Researcher: The target is an N-acetyltransferase from Paenibacillaceae, with this sequence: MEIIRVTTDEQLKECLSVRKEVFVDEQNVPLELEIDELDASHQSGHHFLIREGGKAIAAARWKPYEENRAKLQRIAVLKSSRGTGLGSVLVQAMEAQAKELGYTGAVLDAQCQAEPFYKKIGYETIPGEPFDDAGILHVRMVKPL

The starting antibody Fv, numbered sequentially along each chain, is: VH: QVQLQESGPGLVKPSETLSLTCTVSGFDVTEYAVHWVRQAPGKGLEWLGVIYNGERKYYNTPFTSRLTISVDTSKNQFSLKLSSVTAADTAVYYCARSEDKIFDHWGQGTLVTVSS VL: EIVLTQSPDFQSVTPKEKVTITCRASQSVFPDLHWYQQKPDQSPKLLIKHAKTLVSGIPSRFSGSGSGTDFTLTINSLEAEDAATYYCQQSFKHRLTFGQGTKLEIK

Modelled complex:
């Protein structure tokens, strides 16, 4: 298992392939809503990739957000690789980089079915109704870094 | 030094296609999103759509059947085409750059009048 | 679609007064609300991003507050050049929307 802080456009393309399979193909998110300007090059966002046996199996990214927080986004693990702790590995890697860069908190919009997973790794749901994003209900969650 | 400038005909006949160009400088068109926003005389701002990374497009719902946004990255030019126009499409048209969906730079705008 | 409703639509103001403009979102946009100023015959200009962050080069008399559904733009000591129309805009949803605008005029 190889955990990669993305530094090349080839690695970024692998991230986008994982995200397309998970969000577009599996979850039916429209492609035009999945891809944005943070995906323009490896320098446009903070991208992370996991490979196993040379195969990309998980990807995620984060961006600066308000209140000196890192907003974690696009956390995807291929269906065949789920249940092996890769989600927590990605989140912890992003939190570590954000902390190195001086961020004091993390925020994410979790799909409701994933809320228990994020609670186990120290996130708390902020008050409010679940909200829809691309046809899937989400809650906002935060964690101090 | 970031600049955006709209250009195109000021008058378009009903049922024809409105066609505009936005020429940009001072930033890499593949790293920022560029949007089209319009403003009917005396009215508020209306977001039309966006092109990401020089290729991926997303249009505001009322315009999905009539709107085409494109880019020529070698010329740093964005284009807007709006088909089957009516008097309701009379507006000042802006192109605008965004970062994180926040419009940090705007063109000067160009008035397009739809009239017979 | 997230609807942004500004209040008031129009206000006649006197220099040196404190002016407040509100923006109410039809659902929570968290802090993803931004403020623009548009003077007559000019393009909009970004003033405040993420509800509270003043953009570099914007006078400190401008400030923003709020989160969720209720947001306020404040001009603490109005100057004549602040006569303009002000718009809020949300970026929480992919379909971007603006408030209908608030026009400030000098008495």
């Amino acid at each position: 298992m190889e955990i990669i802080r993305v530094t090349t456009d080839e690695q970024l393309k692998e991230c986008l392939s994982v995200r397309k399979e998970v969000f577009v193909d599996e979850q039916n998110v429209p492609l035009e809503l999945e891809i944005d300007e943070l995906d323009a090059s490896h320098q446009s966002g903070h991208h992370f990739l996991i490979r196993e046996g040379g195969k990309a199996i998980a990807a995620a990214r984060w961006k600066p957000y308000e209140e000196n927080r890192a907003k974690l986004q696009r956390i995807a693990v291929l269906k065949s690789s789920r249940g092996t702790g890769l989600g927590s590995v990605l989140v912890q890697a992003m939190e570590a980089q954000a902390k190195e860069l001086g961020y004091t908190g993390a925020v994410l919009d979790a799909q409701c079915q994933a809320e228990p997973f994020y609670k186990k790794i120290g996130y708390e749901t902020i008050p409010g109704e679940p909200f829809d994003d691309a046809g899937i209900l989400h809650v906002r969650m935060v964690k101090p870094l | 030094q970031v600049q955006l400038q709209e250009s195109g005909p000021g008058l378009v006949k009903p049922s024809e296609t409105l066609s505009l160009t936005c020429t940009v400088s001072g930033f890499d068109v593949t790293e920022y999103a560029v949007h089209w926003v319009r403003q009917a005389p005396g009215k508020g701002l209306e977001w039309l759509g966006v092109i990401y990374n020089g290729e991926r497009k997303y249009y505001n719902t009322p315009f999905t059947s009539r709107l085409t946004i494109s880019v020529d990255t070698s010329k740093n030019q964005f284009s807007l085409k709006l088909s089957s126009v009516t008097a309701a499409d009379t507006a000042v048209y802006y192109c605008a750059r965004s970062e994180d969906k926040i419009f940090d730079h705007w063109g000067q705008g160009t008035l397009v009048t739809v009239s017979s | 679609e997230i609807v942004l409703t500004q209040s008031p639509d129009f206000q006649s103001v006197t220099p040196k007064e404190k002016v407040t403009i509100t923006c109410r979102a039809s659902q929570s946009v968290f802090p993803d609300l931004h403020w623009y100023q548009q003077k007559p015959d000019q393009s909009p200009k970004l003033l405040i991003k993420h509800a509270k962050t003043l953009v570099s080069g914007i006078p400190s008399r401008f400030s923003g507050s709020g989160s969720g559904t209720d947001f306020t733009l404040t001009i603490n000591s109005l100057e004549a050049e602040d006569a303009a129309t002000y718009y809020c805009q949300q970026s929480f949803k992919h379909r971007l929307t603006f408030g209908q605008g608030t026009k400030l005029e000098i008495k």

Modeller: All structures and binding effects here are computed predictions, not experimental measurements.

Researcher: What does H to E at position 50 of VL, in CDR-L2, do?

Modeller: It is predicted to impair binding severely. The histidine rests against target E66, whereas the glutamate only grazes target Y65 and E66. Placing an acid beside an acid probably adds repulsion to the loss of packing. The start remains the running best.

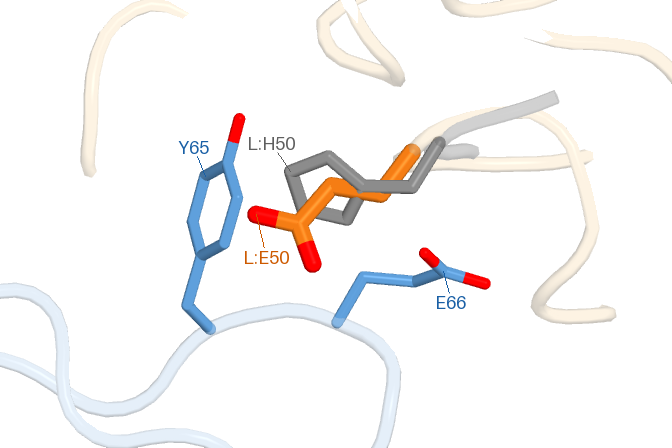
VL H to E at position 50 is shown with target Y65 and E66, with the old side chain gray, the new one orange and target residues blue. The close-ups each come from a single predicted structure, whose polar contacts are dashed; only those that persist from model to model count as bonds in the text.

Researcher: And F to D at position 30 of VL, in CDR-L1?

Modeller: The calculation strongly disfavors it, so phenylalanine stays. The ring lies against target I126, F131 and R140, a surface that a short, charged aspartate would probably cover poorly. The mutant cannot be placed reliably on the target, so its own contacts are uncertain.

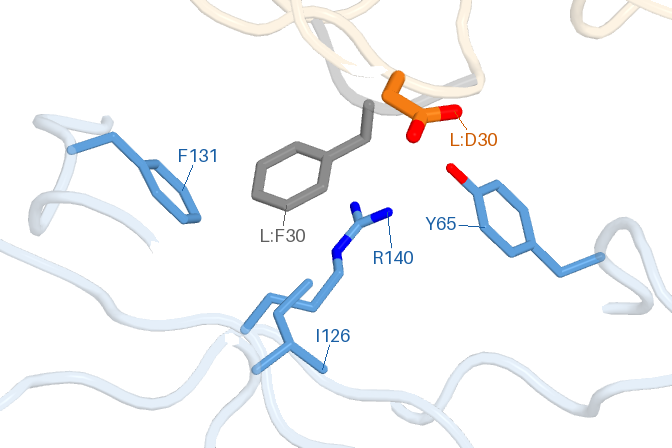
VL F to D at position 30 is overlaid on the earlier design's pose, beside target Y65, I126, F131 and R140.

Researcher: What about T to V at position 30 of VH, in CDR-H1?

Modeller: Predicted binding is about the same. These similarly shaped side chains both just brush target A40, suggesting that the threonine hydroxyl matters little. The swap is not kept.

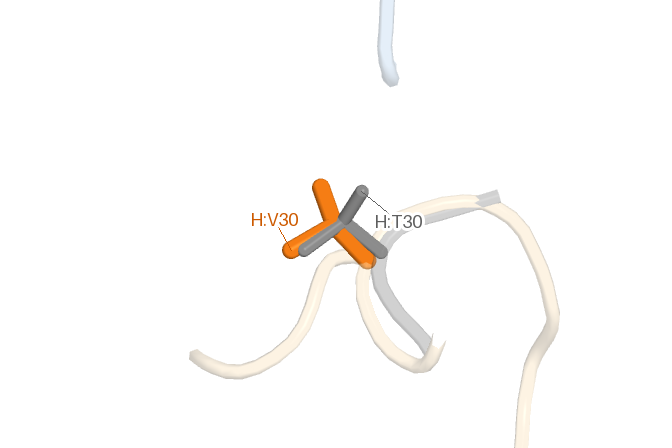
VH T to V at position 30 is shown, with no target residue near enough to draw.

Researcher: How does N to L at position 53 of VH, in CDR-H2, fare?

Modeller: It is expected to hurt, and is dropped. Asparagine hydrogen-bonds to the backbone of target D36 and sits against target A40. Leucine keeps the A40 contact, but its side chain cannot form that bond, which likely explains the cost.

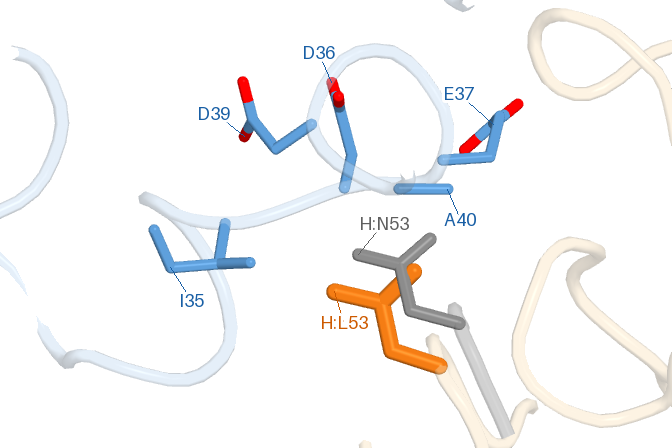
VH N to L at position 53 appears with target I35, D36, E37, D39 and A40.

Researcher: What happens with K to T at position 57 of VH, in the same loop?

Modeller: This swap is computed to be favorable. Both residues make only glancing contact with target E32, so the contacts do not explain the gain. The mutant with VH T57 becomes the running best.

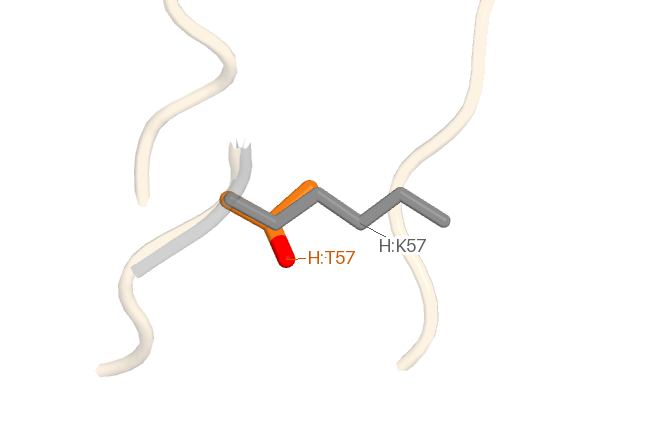
VH K to T at position 57 is shown, with no target residue within drawing range.

Researcher: And Y to A at position 32 of VH, in CDR-H1?

Modeller: That is predicted to improve binding. Tyrosine has no consistent contact with the target, while alanine lightly touches target E37. So faint a contact explains little, but removing the ring may let the loop settle closer. VH A32 joins T57 in the running best.

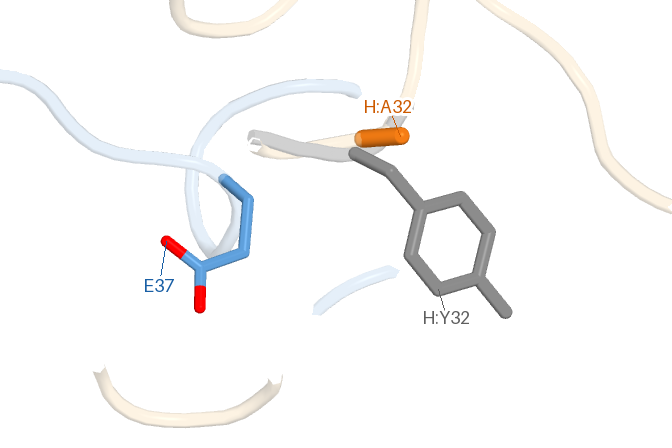
VH Y to A at position 32 is drawn beside target E37.

Researcher: What comes of Y to W at position 52 of VH, in CDR-H2?

Modeller: It is computed to be highly unfavorable. Tyrosine lies against target D36 and E37. Tryptophan instead meets target E32, I35 and D36, and hydrogen-bonds to the I35 backbone. Elsewhere, VH Y58 gains contact with target E32, but VH R56 leaves target L31 and VL D32 loses a salt bridge to target R140. The larger ring may shift the fit of both chains, outweighing its new contacts. Tyrosine stays.

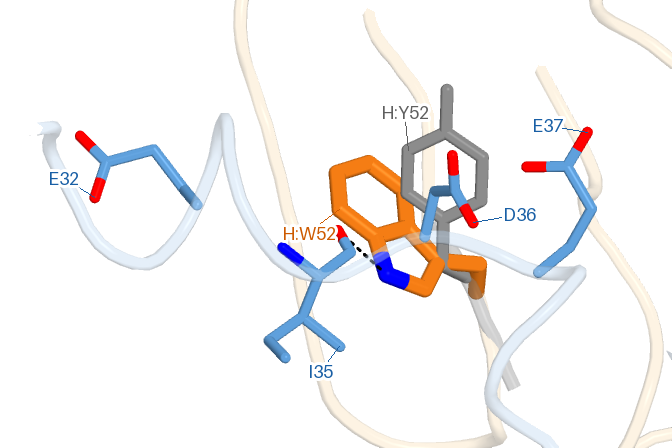
VH Y to W at position 52 is shown among target E32, I35, D36 and E37.

Researcher: Back in CDR-H1, what about A to L at position 32 of VH?

Modeller: The calculation disfavors it. Alanine's light touch on target E37 disappears, and leucine finds no lasting contact of its own. Since tyrosine also trails alanine, this position seems to suit a small side chain. The running best keeps VH A32.

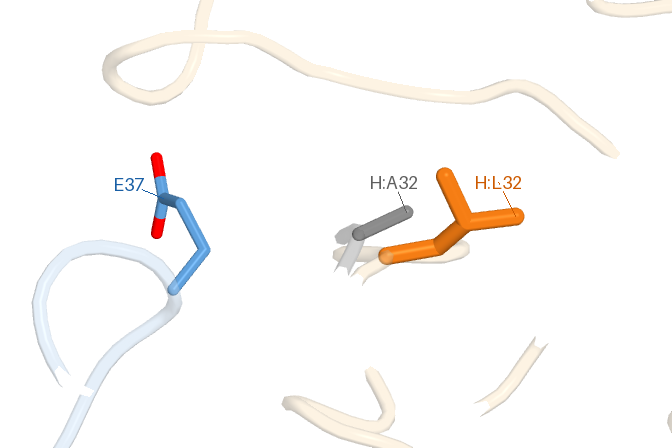
VH A to L at position 32 appears next to target E37.

Researcher: How about R to Y at position 56 of VH, in CDR-H2?

Modeller: It is expected to help. Both side chains lean on target L31 and I35, and in the mutant VH Y58 also gains contact with target E32. Leucine and isoleucine form a nonpolar patch, which plausibly suits an aromatic ring better than a flexible, charged arginine. VH Y56 is carried into the running best.

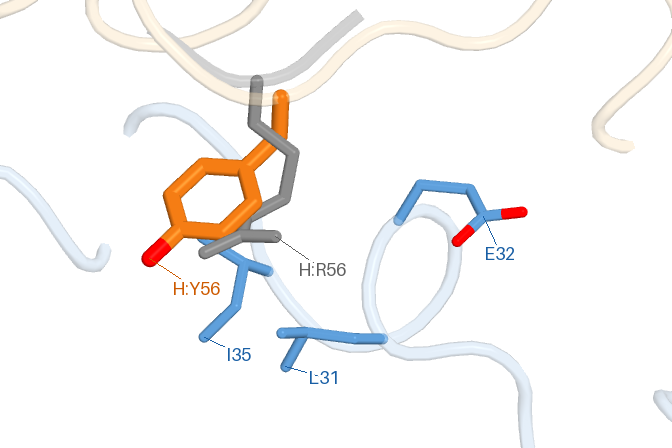
VH R to Y at position 56 is drawn with target L31, E32 and I35.

Researcher: What does F to M at position 92 of VL, in CDR-L3, do?

Modeller: It is predicted to impair binding greatly. Methionine still meets target F131, as phenylalanine does, but VL F30 loses target F131 and R140, and VL D32 no longer rests against target Y65. In exchange, VL P31 reaches target R140, VL H50 reaches target Y65, and VL K93 forms a salt bridge with target D132. The ring may hold together an aromatic cluster that these gains cannot replace. VL F92 stays.

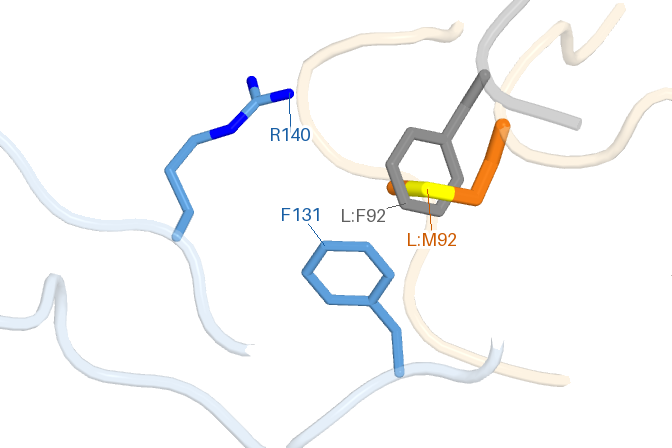
VL F to M at position 92 is shown beside target F131 and R140.

Researcher: And E to D at position 99 of VH, in CDR-H3?

Modeller: The swap is computed to be roughly neutral. Glutamate only skims target E37, while aspartate puts its negative charge close to that acid. Any repulsion is apparently small or offset. The running best is unchanged.

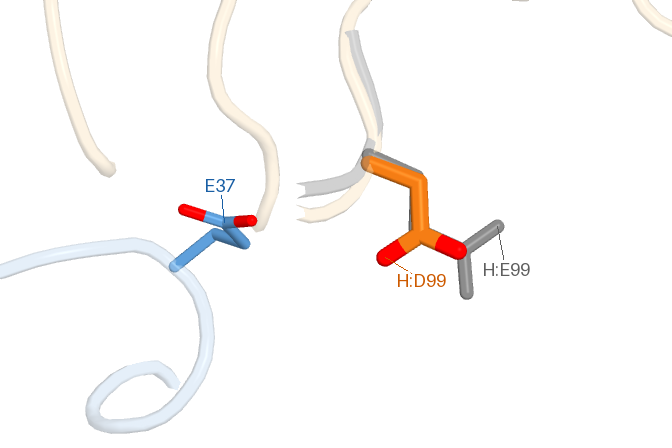
VH E to D at position 99 appears with target E37.

Researcher: What happens with F to R at position 30 of VL?

Modeller: It is expected to hurt. In the running best, phenylalanine touches target F131 and R140. Arginine keeps only F131, perhaps because it is a poor neighbor for another arginine. VL P31 also loses target Y65 and E66, and VL D32 loses its packing against Y65. New hydrogen bonds from VL H50 and T53 to target E66, and a salt bridge from VL K93 to target D132, seem not to compensate. The swap is set aside.

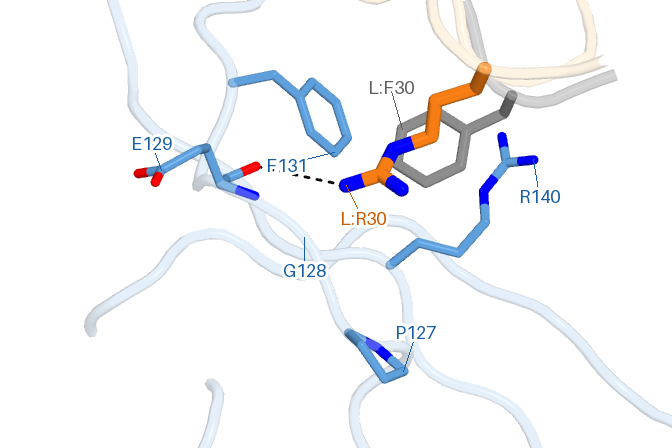
VL F to R at position 30 is drawn with target P127, G128, E129, F131 and R140.

Researcher: How does Y to R at position 52 of VH fare?

Modeller: Little change in binding is predicted. Arginine keeps tyrosine's contact with target D36 and adds a salt bridge to target E37, but VH D100 loses its backbone hydrogen bond to E37. Contact with target E32 passes from VH Y58 to VH Y56. The gains and losses may cancel, and tyrosine is retained.

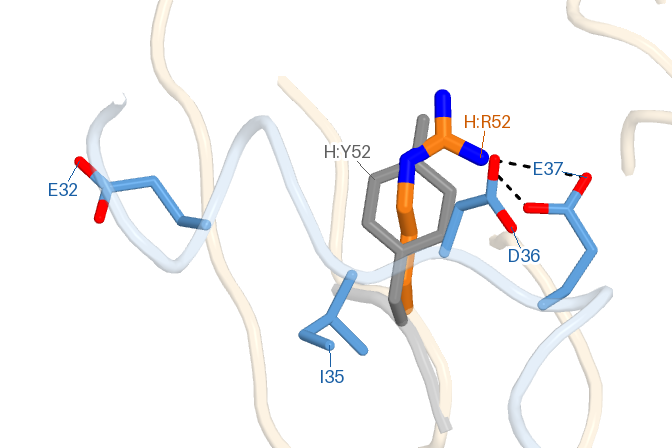
VH Y to R at position 52 appears among target E32, I35, D36 and E37.

Researcher: What about Y to F at position 56 of VH?

Modeller: The calculation has no real preference. Both rings cover target L31 and I35, which suggests that the ring does the work and the hydroxyl is dispensable. VH Y56 remains.

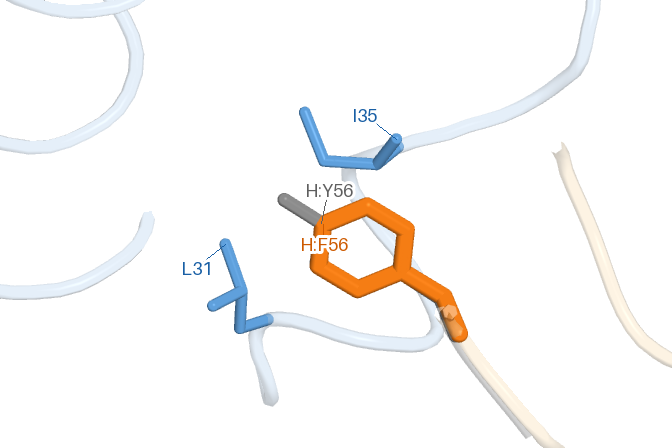
VH Y to F at position 56 is shown with target L31 and I35.

Researcher: And F to M at position 30 of VL?

Modeller: That is computed to be unfavorable, and is not kept. Methionine preserves the contacts with target F131 and R140, but VL P31 and D32 stop packing against target Y65, while VL H50 starts to. A flexible chain may support this loop less well than a rigid ring, even though both are hydrophobic.

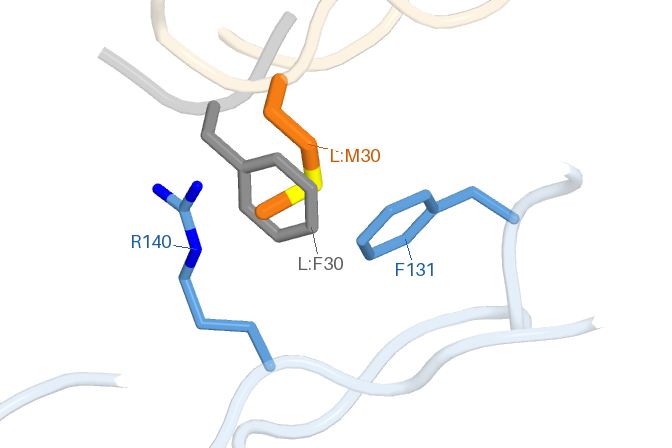
VL F to M at position 30 is drawn beside target F131 and R140.

Researcher: Which design is best overall?

Modeller: The one with three VH swaps: Y to A at position 32, R to Y at position 56 and K to T at position 57. It is predicted to bind far better than the start, and its interface is modelled with confidence.

Its sequence is: VH: QVQLQESGPGLVKPSETLSLTCTVSGFDVTEAAVHWVRQAPGKGLEWLGVIYNGEYTYYNTPFTSRLTISVDTSKNQFSLKLSSVTAADTAVYYCARSEDKIFDHWGQGTLVTVSS VL: EIVLTQSPDFQSVTPKEKVTITCRASQSVFPDLHWYQQKPDQSPKLLIKHAKTLVSGIPSRFSGSGSGTDFTLTINSLEAEDAATYYCQQSFKHRLTFGQGTKLEIK

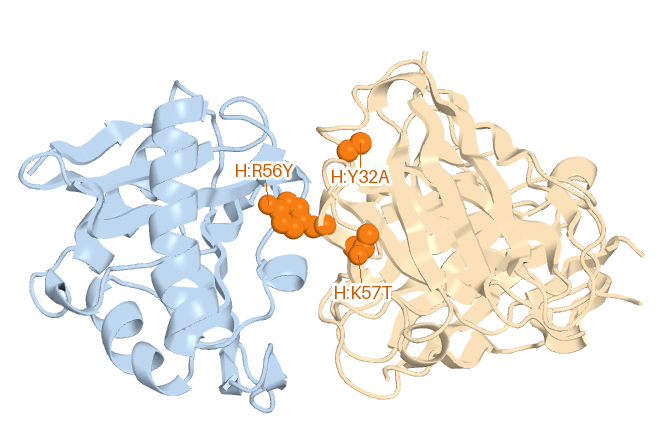
The whole final complex is shown with the target pale blue, the binder pale orange and the side chains that differ from the start as orange spheres.

Researcher: What does this target want from a binder?

Modeller: In VL, the predictions favor phenylalanines at positions 30 and 92, around target F131, and histidine over an acid at position 50, beside target E66.

In VH, they favor an aromatic ring at position 56 over target L31 and I35, asparagine at 53 to bond with the target D36 backbone, and a small residue at 32. Position 52 accepts tyrosine or arginine against target D36. Threonine is preferred to lysine at 57, for no evident reason, while the conservative swaps at 30 and 99 make little difference.

The modelled interface also includes a salt bridge from VH D100 to target K63, VH Y58 against target E32 and L33, and hydrogen bonds from VL D32 to target Y65 and from VL K93 to the target D132 backbone. No mutant tests those positions.

The predictions argue against aspartate, arginine or methionine at VL 30, methionine at VL 92, glutamate at VL 50, bulk at VH 32, tryptophan at VH 52 and leucine at VH 53. They favor preserving the fit across both chains, since a mutant can gain hydrogen bonds or salt bridges and still be predicted to bind worse.